The target is an alpha/beta fold hydrolase from Streptomycetaceae, and the sequence used here may be just one domain of it.

Target sequence: MPALHHLLTSDADIAFWDEGEGDAVLLVHGSFGADWFAPLAGLLPGLRVVRTHRAGYGRSRDRSGRLSVTGHTRHLAEVLGAQGIGQAHVVGHSTGGTHALQLAAAHPGIVRSMVLVEAALP

Starting binder, a 68-residue minibinder: DELWKEIGADVYDFLRKRSSDKKKPGEKIPVLIILSADDDHPLLREIVENFKKLAKNGRVRIEPPPLD

In silico complex, binder last:
């Protein structure tokens, strides 16, 4: 049973899952579905997988009413920090890839590698 | 479904190899980009612009795509 966690930030309530052991991987969904990465989370044995719902998506709440890319990116760093994760691989889909890139730019030591998925393969 | 199994295998292989690498301070961030070969993929303008910024700063190197 995956354990759902919530992180209350200054401007959001961020739902996330943190499962498995090993090097950490953060999965960042895009605009098309909060659970878009759920199938991938089951395909990463031997890794610690953190999957979030961005503020305003799925089980997460946006309390500011208008979050920027910077705000969404900060929430990712905050989830990693709350879970004691100093460095993670990041996998982003579509606009989630924008947040992954911004995370790497804004927090230079936190991103170990990135996967950017733009495919909606048939 | 079958699509996720293919993408998942490529992602897992990439991440697993990087998990075995020694981390050095200042080492560039390896990046894997997955695009569909059968469609003109819309790279989001923001992703492309941010990617160029990271590459210009020397913090990113691009791995070849694993699909043809």
């Amino acid at each position: 049973m995956p354990a759902l966690h919530h992180l209350l930030t200054s401007d959001a309530d961020i739902a996330f899952w943190d499962e498995g052991e090993g090097d950490a991987v953060l999965l960042v969904h895009g605009s098309f579905g909060a659970d878009w990465f759920a199938p991938l989370a089951g395909l990463l044995p031997g890794l610690r997988v953190v999957r979030t719902h961005r503020a305003g998506y799925g089980r997460s709440r946006d309390r500011s009413g208008r979050l920027s890319v910077t705000g969404h990116t900060r929430h990712l760093a905050e989830v990693l920090g709350a879970q004691g994760i100093g460095q993670a691989h990041v996998v982003g889909h579509s606009t989630g890839g924008t947040h992954a890139l911004q995370l790497a730019a804004a927090h230079p030591g936190i991103v170990r590698s990135m996967v950017l998925v733009e495919a909606a393969l048939p | 479904d079958e699509l996720w199994k293919e993408i998942g295998a490529d992602v897992y292989d990439f991440l697993r190899k990087r998990s075995s690498d020694k981390k050095k301070p200042g080492e560039k961030i390896p990046v894997l980009i997955i695009l569909s070969a059968d469609d003109d993929h819309p790279l989001l303008r923001e992703i492309v612009e941010n990617f160029k910024k990271l590459a210009k700063n020397g913090r990113v190197r691009i791995e070849p795509p694993p699909l043809d």

The site spans strands, helices and loops of the target. Its strand residues include V25, H89, V91 and M114 through V117, and its helices contribute W36, L40, L43 and L101. The loops add L44 through L47, D23, Q87, R112, E118, L121 and P122.

Every structure and outcome here comes from computer prediction, with nothing measured in a lab. Each design edits the running best, initially the starting binder, which the model cannot place confidently on the target.

## Design 1: L15A

Should the binder carry L15A, its predicted affinity for the target falls. The edit trims a leucine in the binder's first helix to a methyl group. Neither version has a reliable pose, so contacts cannot explain the drop.

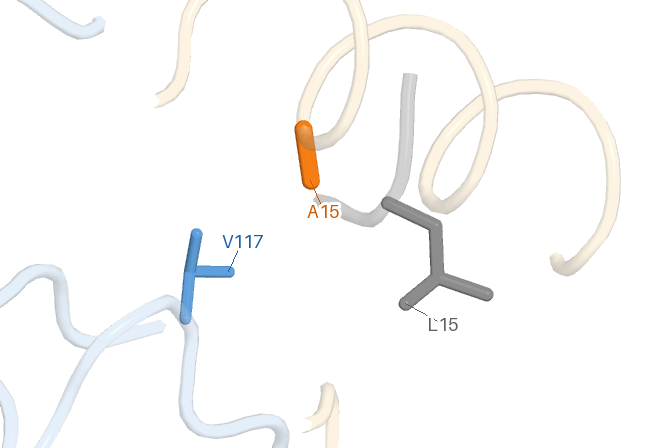
L15A near target V117, with the old binder laid onto the new pose; in close-ups the old side chain is gray, the new one orange and target residues blue. The close-ups each come from a single predicted structure, whose polar contacts are dashed; the text goes by what most predictions agree on, which may be fewer bonds.

## Design 2: I7T, S19I, F51S

With I7T, S19I and F51S, the predicted binding verdict is worse. Each binder helix trades a hydrophobic side chain for a small polar one, while a loop gains an isoleucine. The pose remains uncertain, and no single edit can be blamed.

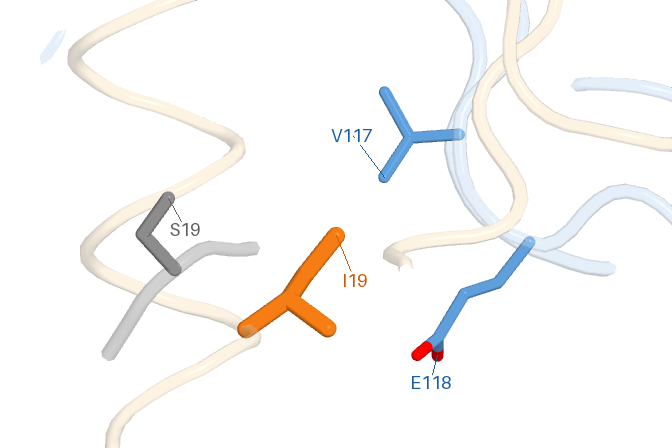
S19I near target V117 and E118, with the old binder laid onto the new pose.

## Design 3: W4M

W4M is predicted to leave affinity about unchanged. A flexible methionine replaces a bulky tryptophan early in the first helix, but alone it does not settle the binder on the target.

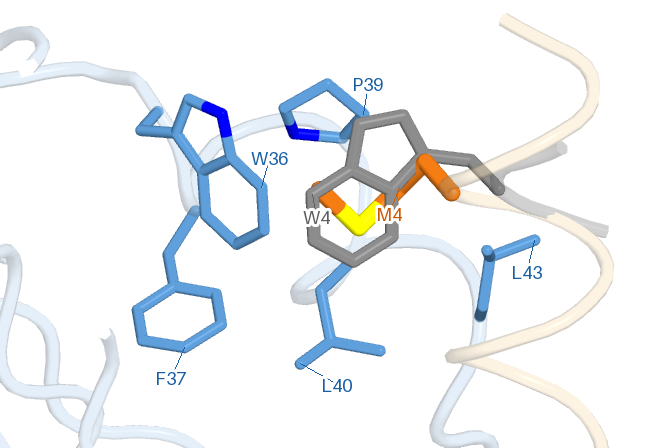
W4M with target W36, F37, P39, L40 and L43.

## Design 4: V31L, H41R

The V31L, H41R variant probably binds about as strongly as the running best, by the model's estimate. A residue in the binder's first strand grows slightly, and a loop gains a positive charge. There is still no dependable pose to interpret.

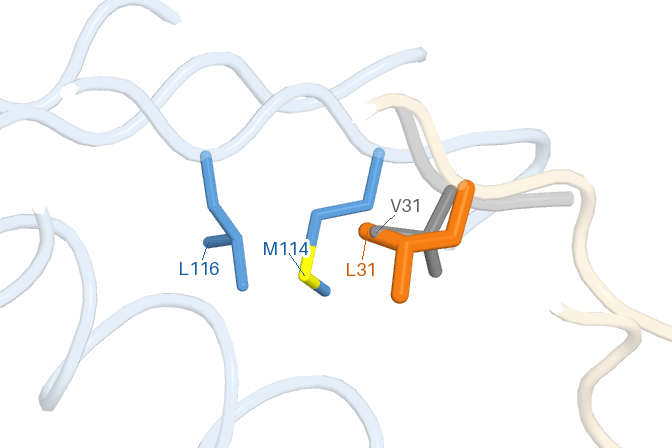
V31L with target M114 and L116.

## Design 5: L3R, W4M, L44I

Against the running best, L3R, W4M and L44I together are predicted to bind better. A confident pose appears. In the first helix, R3 forms a salt bridge with target E118, and M4 rests against target W36 and L40. Binder I44, in the second helix, makes no consistent target contact.

A charge pair beside a hydrophobic contact plausibly anchors this end of the helix. W4M alone was neutral, so the gain seems to need at least one of its companions. All three edits carry forward.

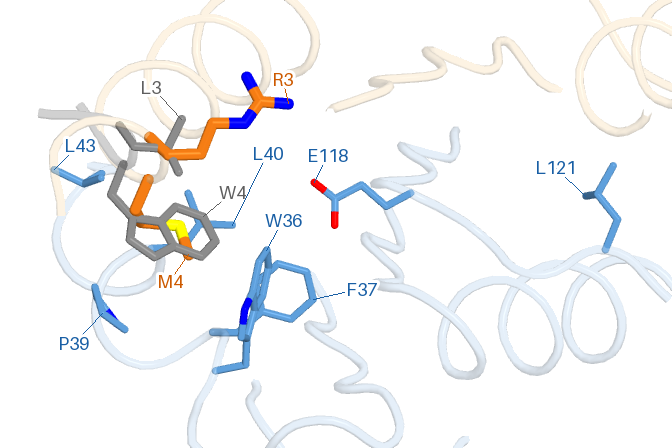
W4M and L3R with target W36, L40, E118 and their neighbors.

## Design 6: S36H, F51M

If the binder takes S36H and F51M, its predicted affinity holds roughly steady. Binder loop residue S36 lay against target E118; histidine instead makes a backbone-to-backbone hydrogen bond with it and touches A120. In the second helix, M51 keeps phenylalanine's contacts with target L101 and L116 but loses L121. The R3 salt bridge also disappears. Gains and losses may cancel, and design 5 stays the running best.

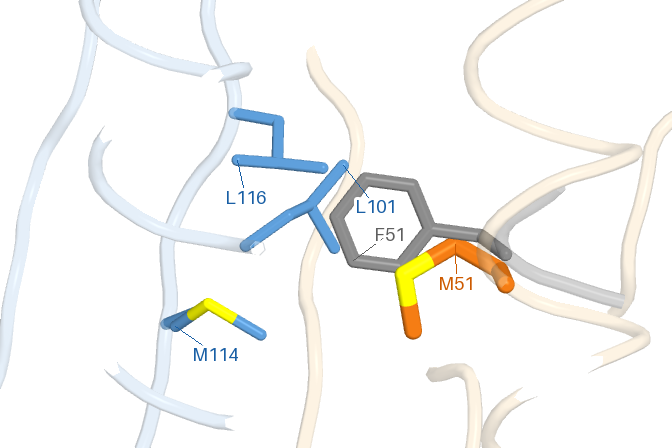
F51M with target L101, M114 and L116, the old binder laid onto the new pose.

## Design 7: M4F, S19T, K23H

For M4F, S19T and K23H, the computed verdict is weaker binding. The confident pose is lost. Previously, M4 met target W36 and L40, binder S19 touched target D23, and the backbones of binder S19 and K23 hydrogen-bonded to target R112 and Q87, respectively. A rigid ring at position 4 or an altered loop could be responsible; this design cannot separate them.

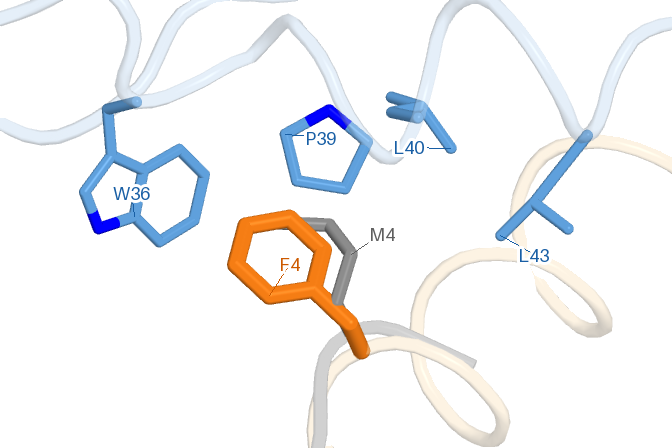
M4F with target W36, P39, L40 and L43.

## Design 8: G58F

In the modelled complex, G58F is an affinity-enhancing change. Glycine in the binder's second strand made no lasting contact, whereas phenylalanine lies against target L101, A104 and M114. Nearby, binder I33 picks up target L116, and F51 exchanges L116 for P122.

This single edit makes a clean lesson: the ring probably buries a hydrophobic patch that glycine could not reach. G58F carries forward.

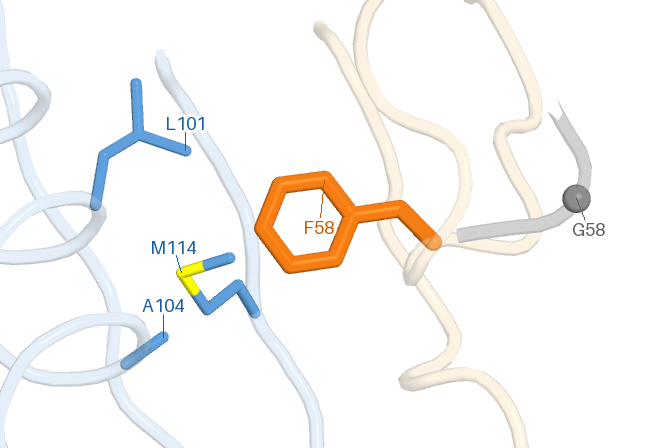
G58F with target L101, A104 and M114, the old binder laid onto the new pose.

## Design 9: F51Y

The F51Y variant is expected to bind about as strongly as the running best. Tyrosine keeps target L101 and L121 and swaps P122 for L116, while binder S19 loses its backbone hydrogen bond to target R112. The added hydroxyl seems tolerated but offers no clear benefit, so F51 stays.

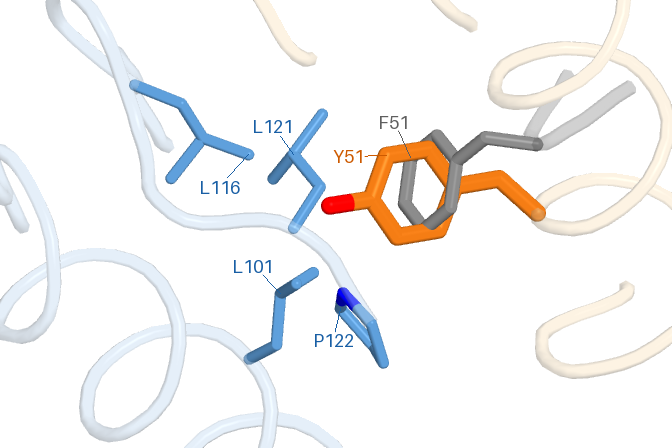
F51Y with target L101, L116, L121 and P122.

## Design 10: G8R, V11F, K22H

Compared with the running best, G8R, V11F and K22H give worse predicted binding. In the first helix, G8 only grazed target L40 and L43; arginine lies on L40 and hydrogen-bonds to the L43 backbone. F11 keeps valine's contact with target V115 and adds L40, L44 and V91. Loop residue 22 still just brushes target Q87 and R112. Binder Y12 and L15 gain contacts too.

The contacts do not explain the loss: a busier interface need not be a better one.

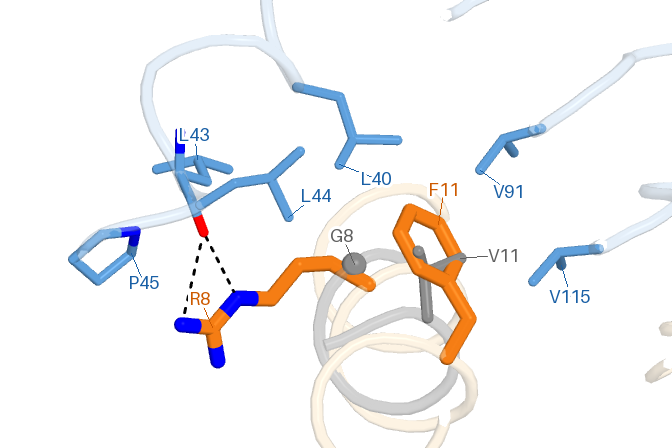
V11F and G8R with target L40, L43, L44, V91 and V115.

## Design 11: M4L, Y12R, L32Y

Should the binder carry M4L, Y12R and L32Y, its affinity is predicted to fall. L4 keeps target W36 but trades L40 for P39. R12 keeps target L44, loses tyrosine's contact with P45 and hydrogen-bonds to the L43 backbone. Binder F51 also loses target P122.

In the first strand, Y32 preserves leucine's backbone pairing with target M114 and L116 and its contact with V115. Poorer hydrophobic packing along the helix is a possible cause, though no edit is isolated.

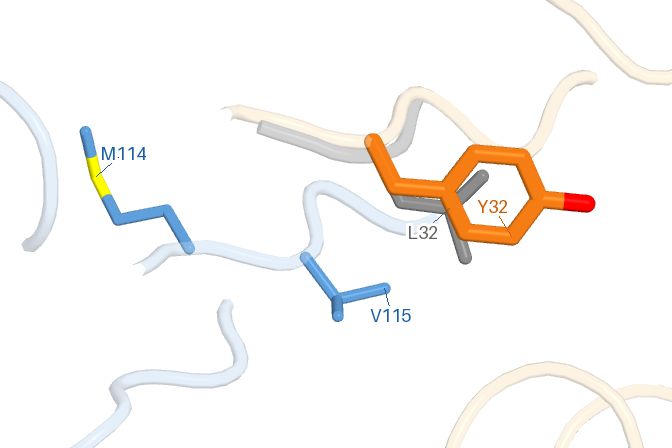
L32Y with target M114 and V115.

## Design 12: R18N, K23R

The predicted verdict on R18N and K23R is improved binding. At the end of the first helix, N18 retains the backbone hydrogen bond to target R112. Binder K23 only skimmed the target, but R23 hydrogen-bonds to the backbones of target P108 and V111, lies against R112 and bonds to Q87 through its own backbone. Binder Y12 gains target L47 and a hydrogen bond to the P45 backbone, and S19 bonds to target D23.

Arginine's several donors suit exposed backbone carbonyls, while removing R18 may ease repulsion near target R112. Either could matter, and both edits carry forward.

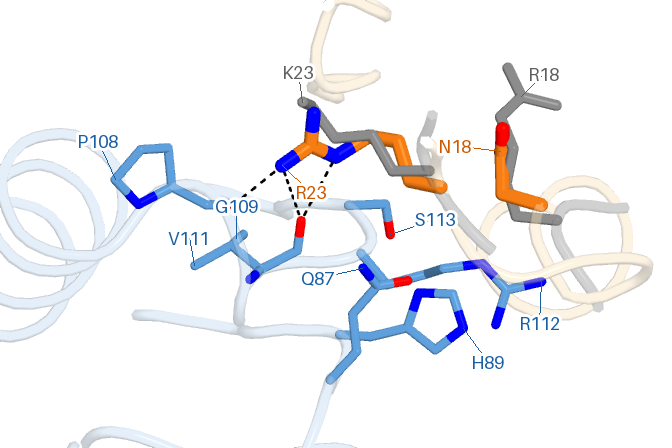
K23R and R18N with target Q87, P108, V111 and R112.

## Design 13: D21M

For the bound complex, D21M is computed to be roughly affinity-neutral. This binder loop position hydrogen-bonds to target R112 through its backbone either way, which may explain why the side chain matters little. The edit is not kept.

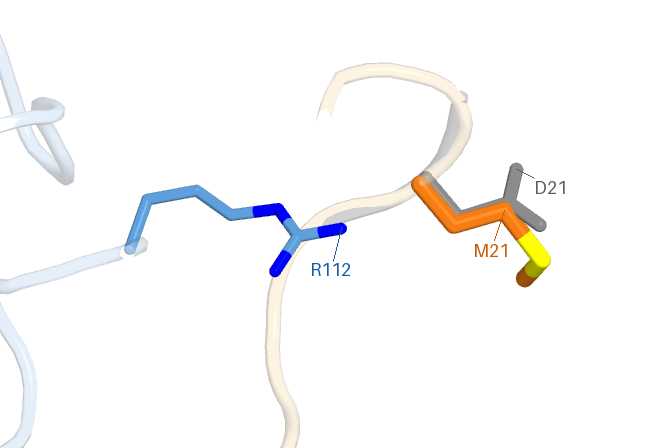
D21M with target R112.

## Design 14: A55N

The A55N variant probably binds more strongly, according to the prediction. Neither side chain at this binder loop position holds a target contact, and binder I7 and V11 lose target W36 and V115, respectively. The contacts offer no explanation, although asparagine might favor the loop's shape. A55N carries forward.

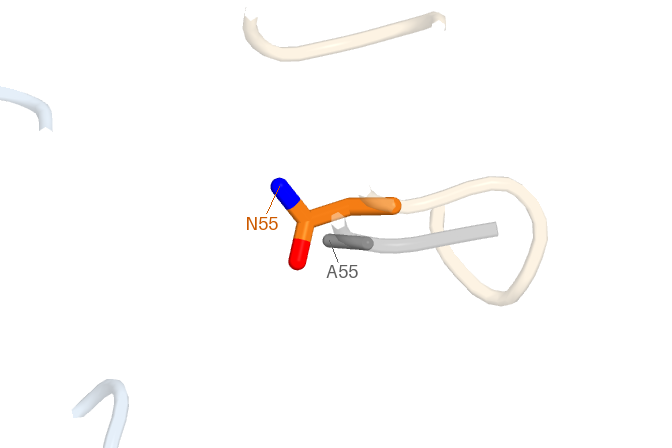
A55N, with no target residue close enough to draw.

## Design 15: L15A, D21K, I47K

Set against the running best, L15A, D21K and I47K are predicted to bind better. L15 touched target V25, L47 and H89; alanine keeps only H89 and adds a backbone hydrogen bond to it. K21 retains the backbone bond to target R112. In the second helix, binder I47 rested on target L121, whereas lysine merely grazes L121 and P122. Binder V11 gains target V91, and Y12 loses its hydrogen bond to P45.

A smaller residue at 15 may let the helix sit closer. Yet L15A alone made the starting binder worse, so any benefit would depend on context, and the other edits may be responsible. All three carry forward.

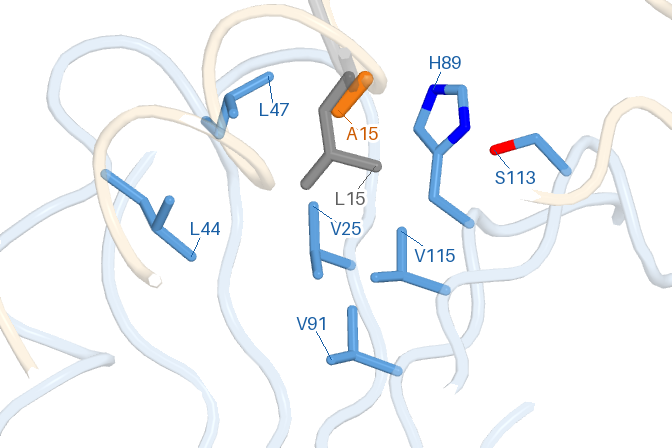
L15A with target V25, L47, H89 and their neighbors.

## Design 16: Y12R, I29L, F51Y

With Y12R, I29L and F51Y, predicted affinity falls sharply. R12 keeps target L44 and P45 but loses L47, and binder R16 lets go of target G46 and L47. Y51 loses target L101 and L121, retaining only P122. Added contacts do not compensate: L29 in the first strand reaches target V111 and M114 as well as S113, and binder M4 and I7 touch more of the target's helix.

F51Y was neutral alone in an earlier background, and Y12R appears in another weakened design. That casts suspicion on Y12R without isolating it.

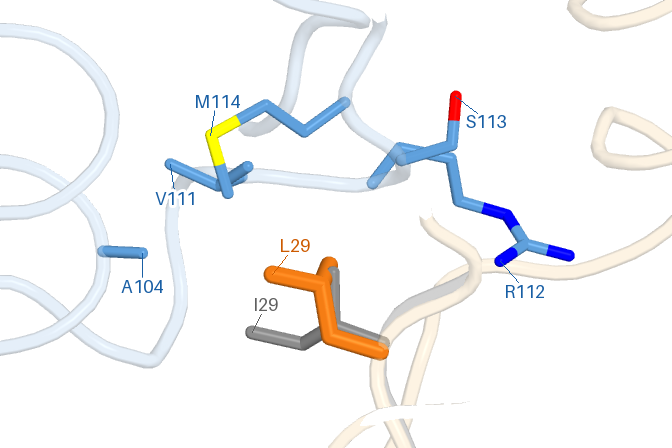
I29L with target V111, S113, M114 and their neighbors.

## What this target favors

The overall best is design 15, with a confident interface and far better predicted binding than the start. It carries L3R, W4M, L15A, R18N, D21K, K23R, L44I, I47K, A55N and G58F.

Its sequence: DERMKEIGADVYDFARKNSSKKRKPGEKIPVLIILSADDDHPLIREKVENFKKLNKNFRVRIEPPPLD

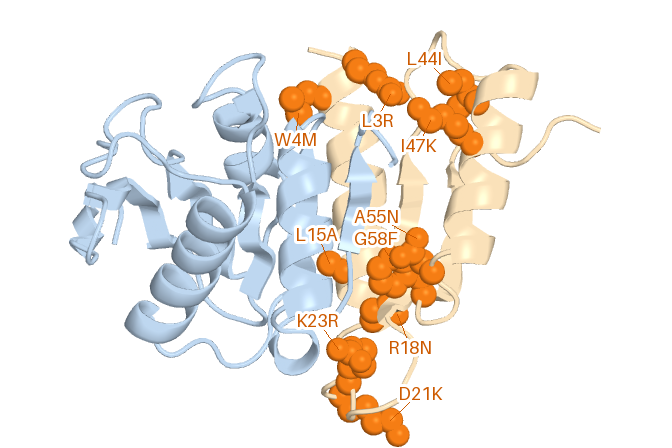
The final complex, with the target pale blue, the binder pale orange and side chains that differ from the start as orange spheres.

The predictions favor a binder that extends the target's sheet, with the backbones of binder P30, L32 and I34 pairing along target M114, L116 and E118. Beside this strand, they favor hydrophobic helix residues: binder M4 on target W36 and L40, V11 on L44 and V91, and Y12 on L44, P45 and L47. Alanine at 15 fits against target H89 in this setting.

The clearest side-chain preference is phenylalanine over glycine at binder 58, covering target L101 and M114. Neighboring position 51 suits a large, mostly nonpolar residue. At the polar edges, the favored designs place binder R3 opposite target E118 and binder R23 against the P108 and V111 backbones, while position 21 tolerates varied side chains.

The predictions caution against arginine at 12, extra bulk at 8 and 11, and phenylalanine or leucine at 4, although each of these was tested only alongside other edits.